# Side-chain swaps in a nanobody against QueH

We start with a nanobody of 112 residues, modelled lying across a patch of strands, loops and helices on its target, the epoxyqueuosine reductase QueH from Candidatus Woesearchaeota. All the structures and changes in binding we will see are computed, not measured.

Here is the target: MKLLLNVCCGPCATVVIEQLKEEHVITLFFYNPNIEPIEEYKKRMEASEKLAKDLNLPIIIGDYSNIQWHAAVKGMEQEPEGGKRCDICFRLRLEKTAQFAKNNGFEAFTSTLNISPYKDADKINRIGKEIEKKINISYILTDFRKHYMHSVKLSKKHNLYRQRYCGCIYSKPDSL

And here is the starting nanobody: EVQLVESGGGLVQAGGSLRLSCVASGIDVEKTLMAWYRQPPGNERDWVATILGGYLSYADSVKGRFTVSRDNAKNTLYLQMNSLEPEDTATYYCWDMRSNIWGQGTLVTVSS

The predicted pose of the binder on its target:
């Protein structure tokens, strides 16, 4: 299928692309309004662009939309990581990817969010399936958590920036 | 049937400029993701740039030197290449995501 893949970071994308490229024509989509500060956003954006070049895939850099993200999570700043704020963040990124894919001639969408061992892949896939029904575009089910260490190895092979936190300022450790 | 025809390649000295064209038929360049790729002699095809609507992206090696644009009335995609370097020597291809069709390519040679 003609697949739009939301990339949260270059390292996150490495294994997902390896697993999906045999069955899909992949376009990368960098849409991560949660990432702060802007220097971190740029580092992750550049890592995704470098991976796109290394893998010979087209990439789209979506709008930063950070102000809109803050509006959507207002009142949830004190929620723990993996709580209500993260649910909204996952939905915003997946909905934007699905709507963008639908409007621009893609047949399917998915995300690299599921590769982190620290994220609830079942919840992320459930949100993706809800959006599939709402927007009427195929969601590709993914769960690459067992491949996380392989993604680290591949990111080093491609000399990609390796992130130290999810990107959300409200989940950022004080030492970062 | 979708067809993509590149033109505008040639020999140019380092520091020079060229504009490549990709004339499309069977698709609407305004409504699809299109990309430029290049294949250096003896190497595999490399992604160069992507255009979809107002969204543009470029490989690091061409940022600031290459610009993608389109003329919707002529159904044509352009690649403006400035400050050309010998490393830019390649056959340049346009590609359409919706059809997964490639053009025949146009050769660019940058002499030192």
């Amino acid at each position: 299928m003609k697949l739009l893949l939301n990339v949260c970071c270059g390292p996150c994308a490495t294994v997902v692309i390896e697993q999906l490229k045999e069955e899909h024509v992949i376009t990368l989509f960098f849409y991560n309004p949660n990432i702060e500060p802007i220097e971190e956003y740029k580092k992750r954006m550049e890592a995704s662009e470098k991976l796109a070049k290394d893998l010979n895939l087209p990439i789209i850099i979506g709008d930063y939309s950070n102000i809109q993200w803050h509006a959507a999570v207002k009142g949830m700043e004190q929620e723990p990581e993996g709580g209500k704020r993260c649910d909204i963040c996952f939905r915003l990124r997946l909905e934007k990817t699905a709507q963008f894919a639908k409007n621009n001639g893609f047949e399917a969408f998915t995300s690299t969010l599921n590769i982190s061992p620290y994220k609830d892949a079942d919840k992320i896939n459930r949100i993706g399936k809800e959006i599939e029904k709402k927007i009427n575009i195929s969601y590709i089910l993914t769960d690459f958590r067992k491949h996380y260490m392989h993604s680290v190895k591949l990111s080093k092979k491609h000399n990609l920036y390796r992130q130290r936190y999810c990107g959300c300022i409200y989940s950022k450790p004080d030492s970062l | 049937e979708v067809q993509l025809v590149e033109s505008g390649g040639g020999l140019v000295q380092a520091g020079g400029s060229l504009r490549l064209s990709c004339v499309a038929s069977g698709i609407d360049v305004e409504k699809t993701l299109m990309a430029w790729y290049r294949q250096p002699p003896g190497n595999e095809r490399d992604w160069v740039a992507t255009i979809l609507g107002g969204y543009l992206s470029y490989a690091d090696s061409v940022k600031g030197r290459f610009t993608v644009s389109r003329d919707n009335a002529k159904n044509t995609l352009y690649l403006q290449m400035n400050s050309l370097e010998p490393e830019d020597t390649a056959t340049y291809y346009c590609w359409d995501m919706r059809s997964n069709i490639w053009g025949q390519g146009t050769l660019v040679t940058v002499s030192s």

Numbering runs sequentially along each chain and follows no antibody scheme. In the nanobody's framework, W47 lies across the target's A52, K53 and the stretch from N56 to I59, while K63 forms a salt bridge with target E49. From CDR1, L33 rests on target T27, P58 and I60. From CDR2, L52 and Y55 meet target F100, and S57 hydrogen-bonds to the target's backbone. From CDR3, W95 covers target V25 and P58, while M97 and R98 reach target K2.

Each mutant is made from, and compared with, the best design so far, which we will call the reference.

## L to N at position 52 and R to N at position 98

With L to N at position 52 and R to N at position 98 in place, the target is predicted to be engaged far worse than by the reference. Before the swaps, the binder's L52 lies against target F100 and N104, and the backbone of R98 hydrogen-bonds to target K2. Afterwards, the nanobody cannot be placed reliably. A polar amide is plausibly a poor partner for a phenyl ring, but we cannot divide the blame between the swaps.

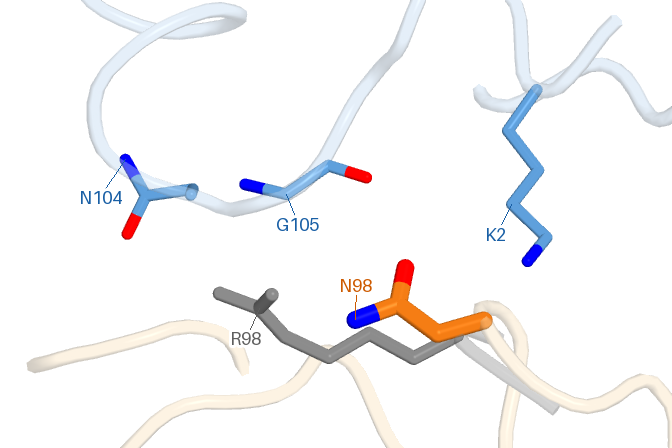
R to N at position 98, with the mutant laid onto the earlier design's pose, the old side chain gray, the new one orange, and target K2, N104 and G105 blue. Only one of the repeated predictions is pictured each time, with dashes for its possible hydrogen bonds; only those that persist from model to model count as bonds in the text.

## A to I at position 59 and R to K at position 98

The predicted binding outcome for A to I at position 59 with R to K at position 98, set against the reference, is a gain. The partners stay the same: binder residue 59, in CDR2, touches target K53, and residue 98 keeps its backbone bond to target K2. Isoleucine may cover more of the hydrocarbon stem of K53 than alanine can, although neither swap is tested alone. We carry both forward in the new reference.

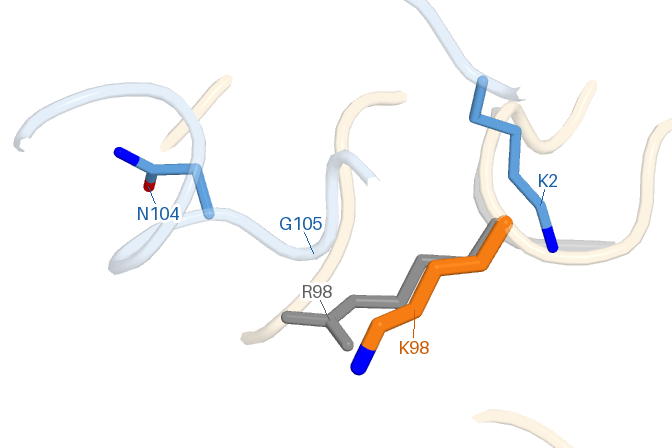
R to K at position 98, beside target K2, N104 and G105.

## L to I at position 56

The computed affinity with L to I at position 56 roughly equals that of the reference. This CDR2 residue sits between two interface positions, yet neither leucine nor isoleucine makes lasting contact with the target, which probably explains the indifference. We keep leucine.

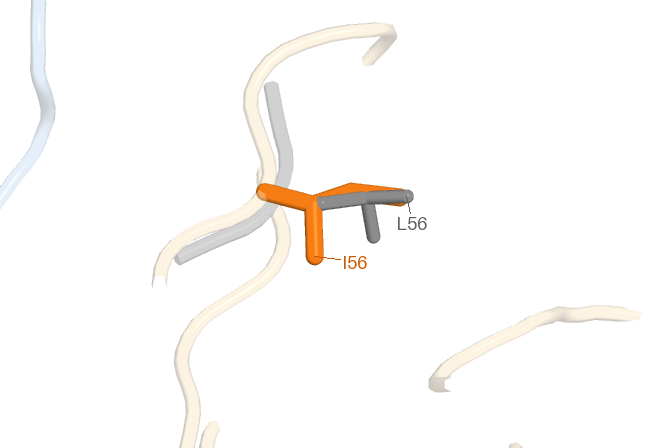
L to I at position 56, with no target residue near enough to draw.

## D to I at position 28

For D to I at position 28, the prediction is essentially no change in affinity. Trading a charge for a hydrocarbon is chemically drastic, but this CDR1 position has no consistent target partner in either form. The reference stands.

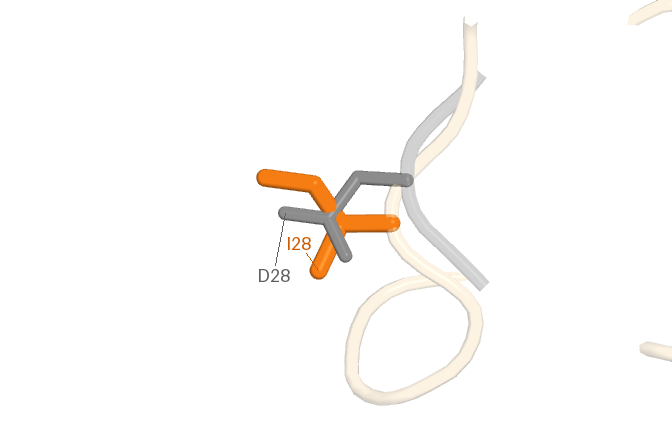
D to I at position 28, with the target too distant to appear.

## L to T at position 52

The swap of L to T at position 52 is predicted to be strongly affinity-reducing. Leucine nestles against F100 and N104 on a target helix, whereas the threonine mutant has no dependable pose. Threonine is shorter and partly polar, so we can infer that this spot needs leucine's reach, its nonpolar surface, or both. Leucine stays.

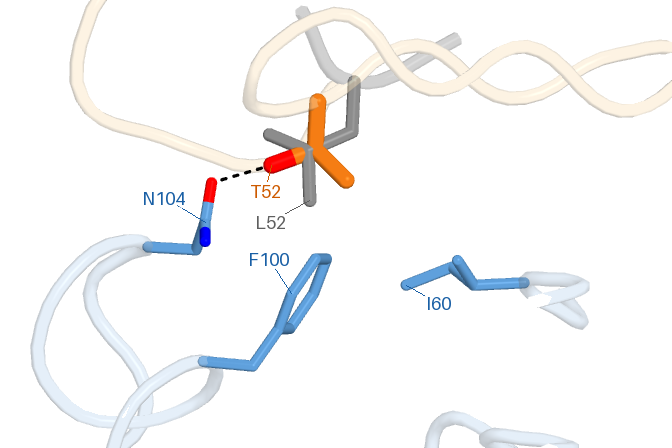
L to T at position 52, facing target I60, F100 and N104.

## Y to D at position 55

With Y to D at position 55, the modelled nanobody engages the target far worse than the reference does. The tyrosine, in CDR2, leans on target I60 and F100; with aspartate, no convincing complex emerges. The likely trouble is that we have removed a broad ring and put a small, charged group beside hydrophobic residues. We drop this mutant.

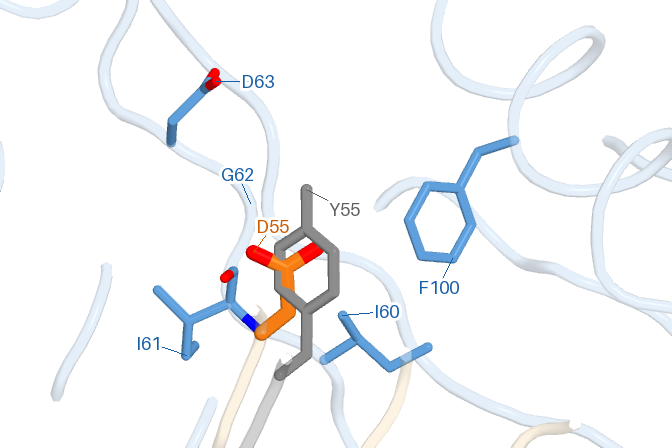
Y to D at position 55, with target I60 through D63 and F100.

## Y to H at position 55

Compared with the reference, the expected binding outcome for Y to H at position 55 is a large loss. Histidine still touches target I60 and F100, and even adds a hydrogen bond to the backbone of target I61, so the contacts alone do not explain it. Perhaps the smaller, more polar ring covers this patch less well. Remember that a new hydrogen bond must also pay for the bonds to water that it replaces. We keep tyrosine.

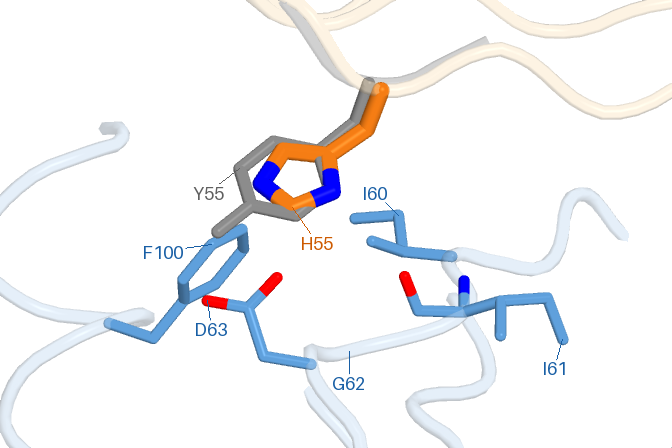
Y to H at position 55, near target I60, I61 and F100.

## S to T at position 57

The predicted affinity conferred by S to T at position 57 exceeds that of the reference. At this CDR2 position, both residues touch the target's I59 and hydrogen-bond to its backbone, on a strand. Threonine keeps the hydroxyl and adds a methyl group, which may fill a little space or steady the hydroxyl in its bonding orientation. This mutant becomes the reference, with T57 joining the binder's I59 and K98.

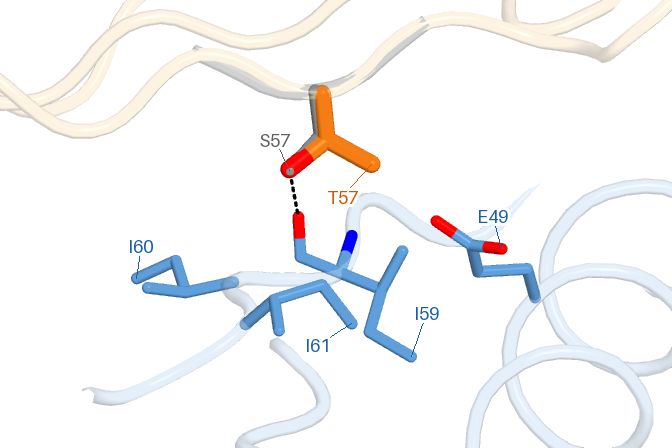
S to T at position 57, alongside target E49, I59, I60 and I61.

## L to I at position 33 and I to V at position 59

For L to I at position 33 together with I to V at position 59, the prediction is a large loss of affinity. In the reference, the binder's L33 sits on target T27 and I60, and the binder's I59 on target K53. The mutant has no trustworthy placement. One swap moves a branch and the other trims a carbon, and this pair alone cannot tell us which matters. Neither is kept.

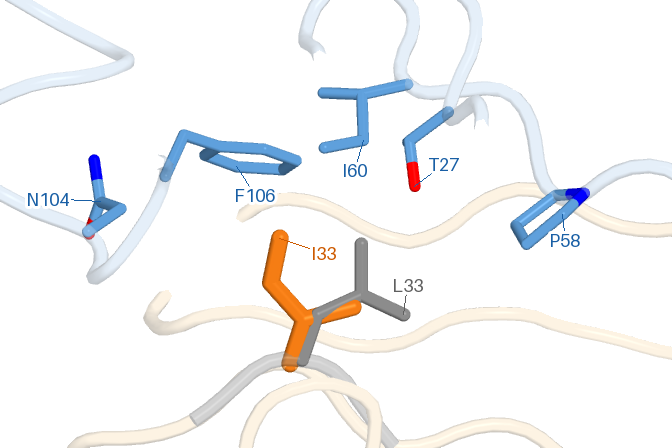
L to I at position 33, among target T27, P58, I60, N104 and F106.

## L to I at position 33 alone

By itself, L to I at position 33 is computed to be strongly affinity-reducing. Once again, leucine's contacts with target T27 and I60 give way to an uncertain pose. Isoleucine is just as large and about as hydrophobic, but it branches closer to the backbone, so shape is the likely issue against these strands. This swap could account for the previous loss, leaving the effect of valine at 59 unknown. We retain L33.

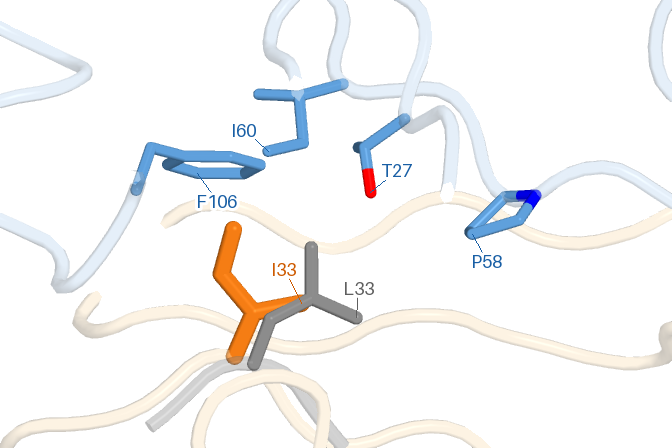
L to I at position 33, opposite target T27, P58, I60 and F106.

## T to V at position 57 and M to H at position 97

With T to V at position 57 and M to H at position 97, we expect the target to be engaged far worse than by the reference. Valine touches target I59 and now E49, but it lacks a hydroxyl, and the bond to the target's backbone disappears. Histidine, in CDR3, keeps methionine's partners, target K2 and F106. Elsewhere, binder T50 lets go of target P58, and binder W95 of target V25. The missing hydrogen bond is a tempting explanation, but either swap could be responsible. We set both aside.

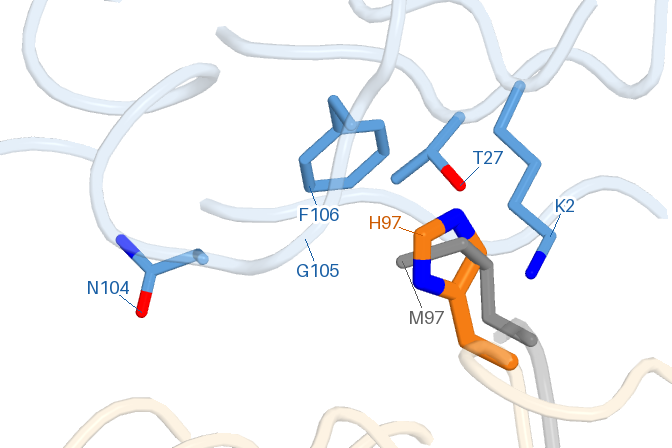
M to H at position 97, with target K2, T27 and N104 through F106.

## T to A at position 57 and I to F at position 59

The modelled binding outcome for T to A at position 57 with I to F at position 59 is a large loss against the reference. Threonine bonds to the backbone of target I59, and the binder's isoleucine rests on target K53; the mutant cannot be positioned with any assurance. Alanine has no hydroxyl to offer, and phenylalanine may be too bulky beside the helix, but we cannot separate those effects. The reference is unchanged.

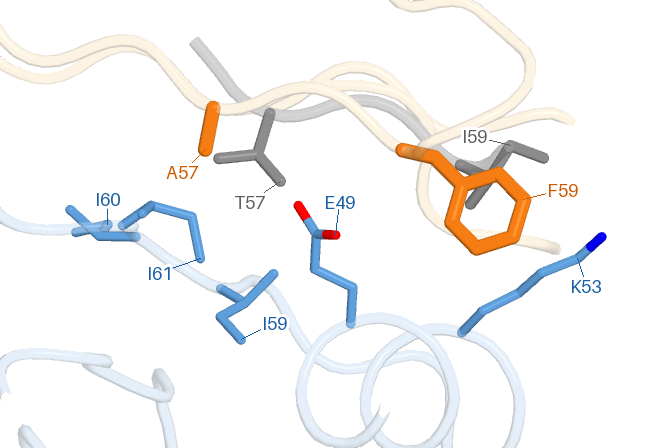
T to A at position 57 and I to F at position 59, with target E49, K53 and I59 through I61.

## Y to F at position 55

The predicted affinity with Y to F at position 55 trails that of the reference. Tyrosine here touches target I60, I61 and F100, while phenylalanine keeps I60 and F100 but loses I61. The drop is milder than with aspartate or histidine, suggesting that the six-membered ring does much of the work and the hydroxyl adds useful reach. Tyrosine remains.

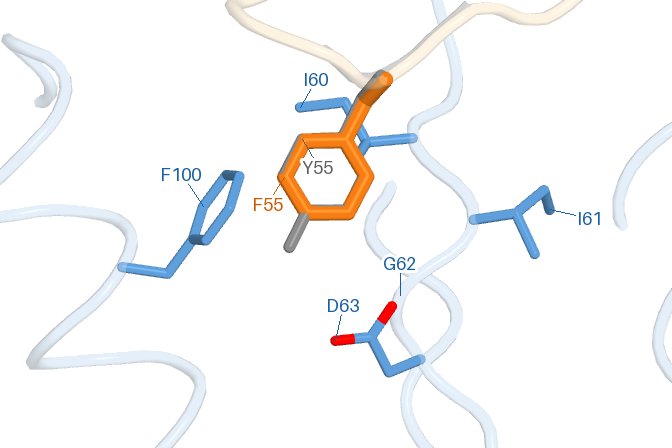
Y to F at position 55, next to target I60, I61 and F100.

## L to I at position 52 and Y to H at position 55

For L to I at position 52 combined with Y to H at position 55, the computed result is a large loss of affinity. The original residues share target I60 and F100, with L52 also reaching target N104 and Y55 target I61. With both replaced, we get no reliable pose. Histidine was already costly alone in an earlier reference, so we learn little about the isoleucine, and we keep neither swap.

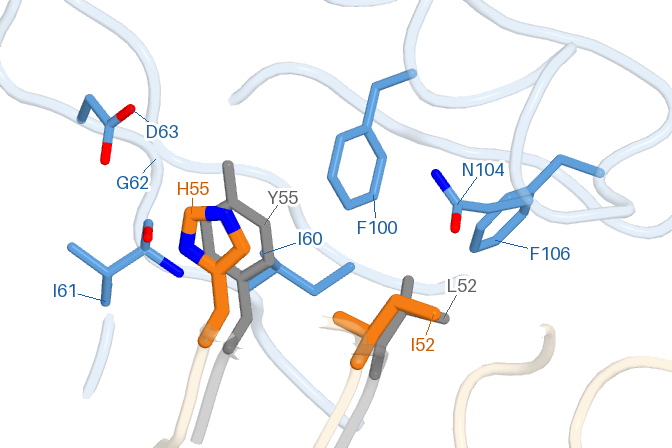
L to I at position 52 and Y to H at position 55, around target I60, I61, F100 and N104.

## L to I at position 52 alone

Taken alone, L to I at position 52 is predicted to be affinity-reducing. Isoleucine meets the same target residues, I60, F100 and N104, and binder Y55 gains a hydrogen bond to target D63, so the contacts offer no clear cause. The loss is smaller than with threonine. One reading is that nonpolar bulk helps here, and that leucine's shape delivers it best. We stay with leucine.

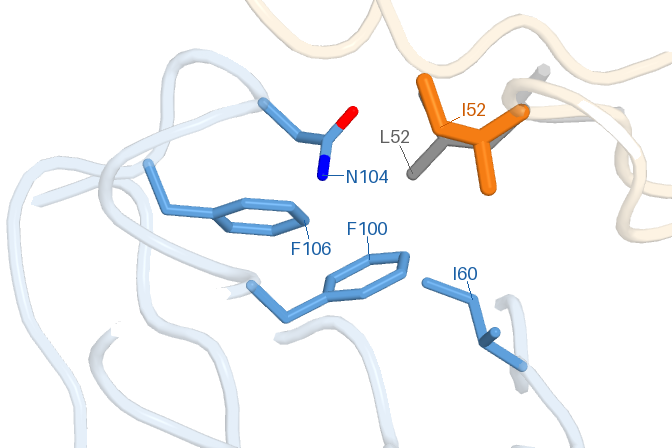
L to I at position 52, against target I60, F100, N104 and F106.

## K to W at position 98

With K to W at position 98 in place, predicted engagement of the target is far worse than for the reference. Lysine bonds to target K2 through its own backbone, which tryptophan could do in principle, yet the mutant has no well-defined pose. The bulky ring may crowd the site or alter the shape of CDR3. Lysine stays.

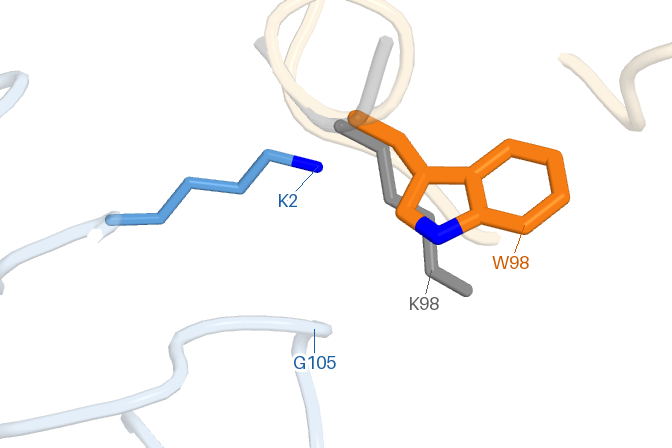
K to W at position 98, close to target K2 and G105.

## K to H at position 98

Relative to the reference, the computed binding outcome for K to H at position 98 is a loss. The backbone bond to target K2 survives, and binder L33 picks up target P58, so the contacts leave this result unexplained. A flexible, positively charged side chain may simply suit the loop better than a ring does. We keep the reference.

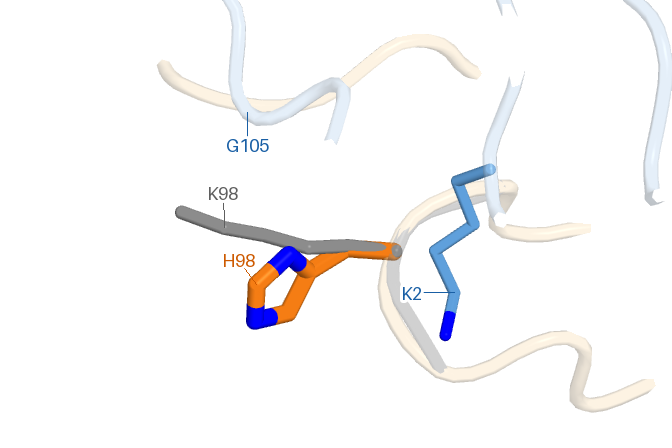
K to H at position 98, with target K2 and G105.

## The design with T57, I59 and K98

Our best design overall carries S to T at position 57, A to I at position 59 and R to K at position 98. It is predicted to bind far better than the starting nanobody, and its interface is modelled with confidence.

Here is its sequence: EVQLVESGGGLVQAGGSLRLSCVASGIDVEKTLMAWYRQPPGNERDWVATILGGYLTYIDSVKGRFTVSRDNAKNTLYLQMNSLEPEDTATYYCWDMKSNIWGQGTLVTVSS

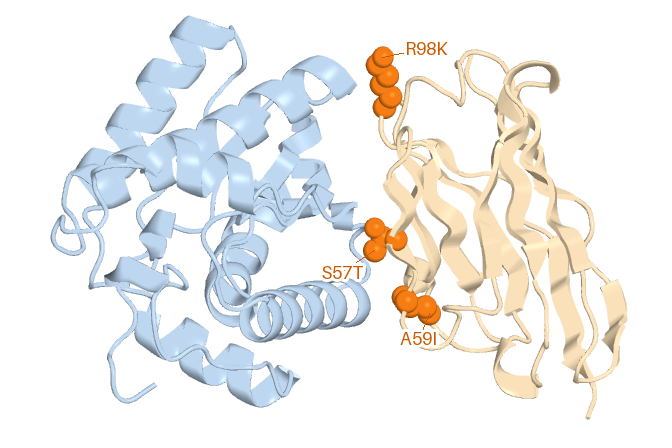
The whole final complex, with the target pale blue, the nanobody pale orange, and the side chains that differ from the start as orange spheres.

So what does this target want? The predictions favor closely fitted, largely nonpolar side chains around its I60 and F100: on the binder, leucine at 33, leucine at 52 and tyrosine at 55. They favor threonine at binder position 57, offering a hydroxyl to the backbone of target I59. Isoleucine at binder position 59, against target K53, and lysine at 98, beside target K2, are favored as a pair.

The modelled interface also rests on the binder's W47 and W95, broad rings that both meet target P58, on M97 against target K2 and F106, and on the salt bridge from K63 to target E49. None of these is swapped alone, so their importance is inferred from the structure.

Finally, the predictions argue against branching next to the backbone at binder positions 33 and 52, small polar residues at 52 and 55, and rings at 98. They also disfavor removing the hydroxyl at 55 and, less certainly, at 57. On this surface they reward exact shape, and even leucine and isoleucine are not interchangeable.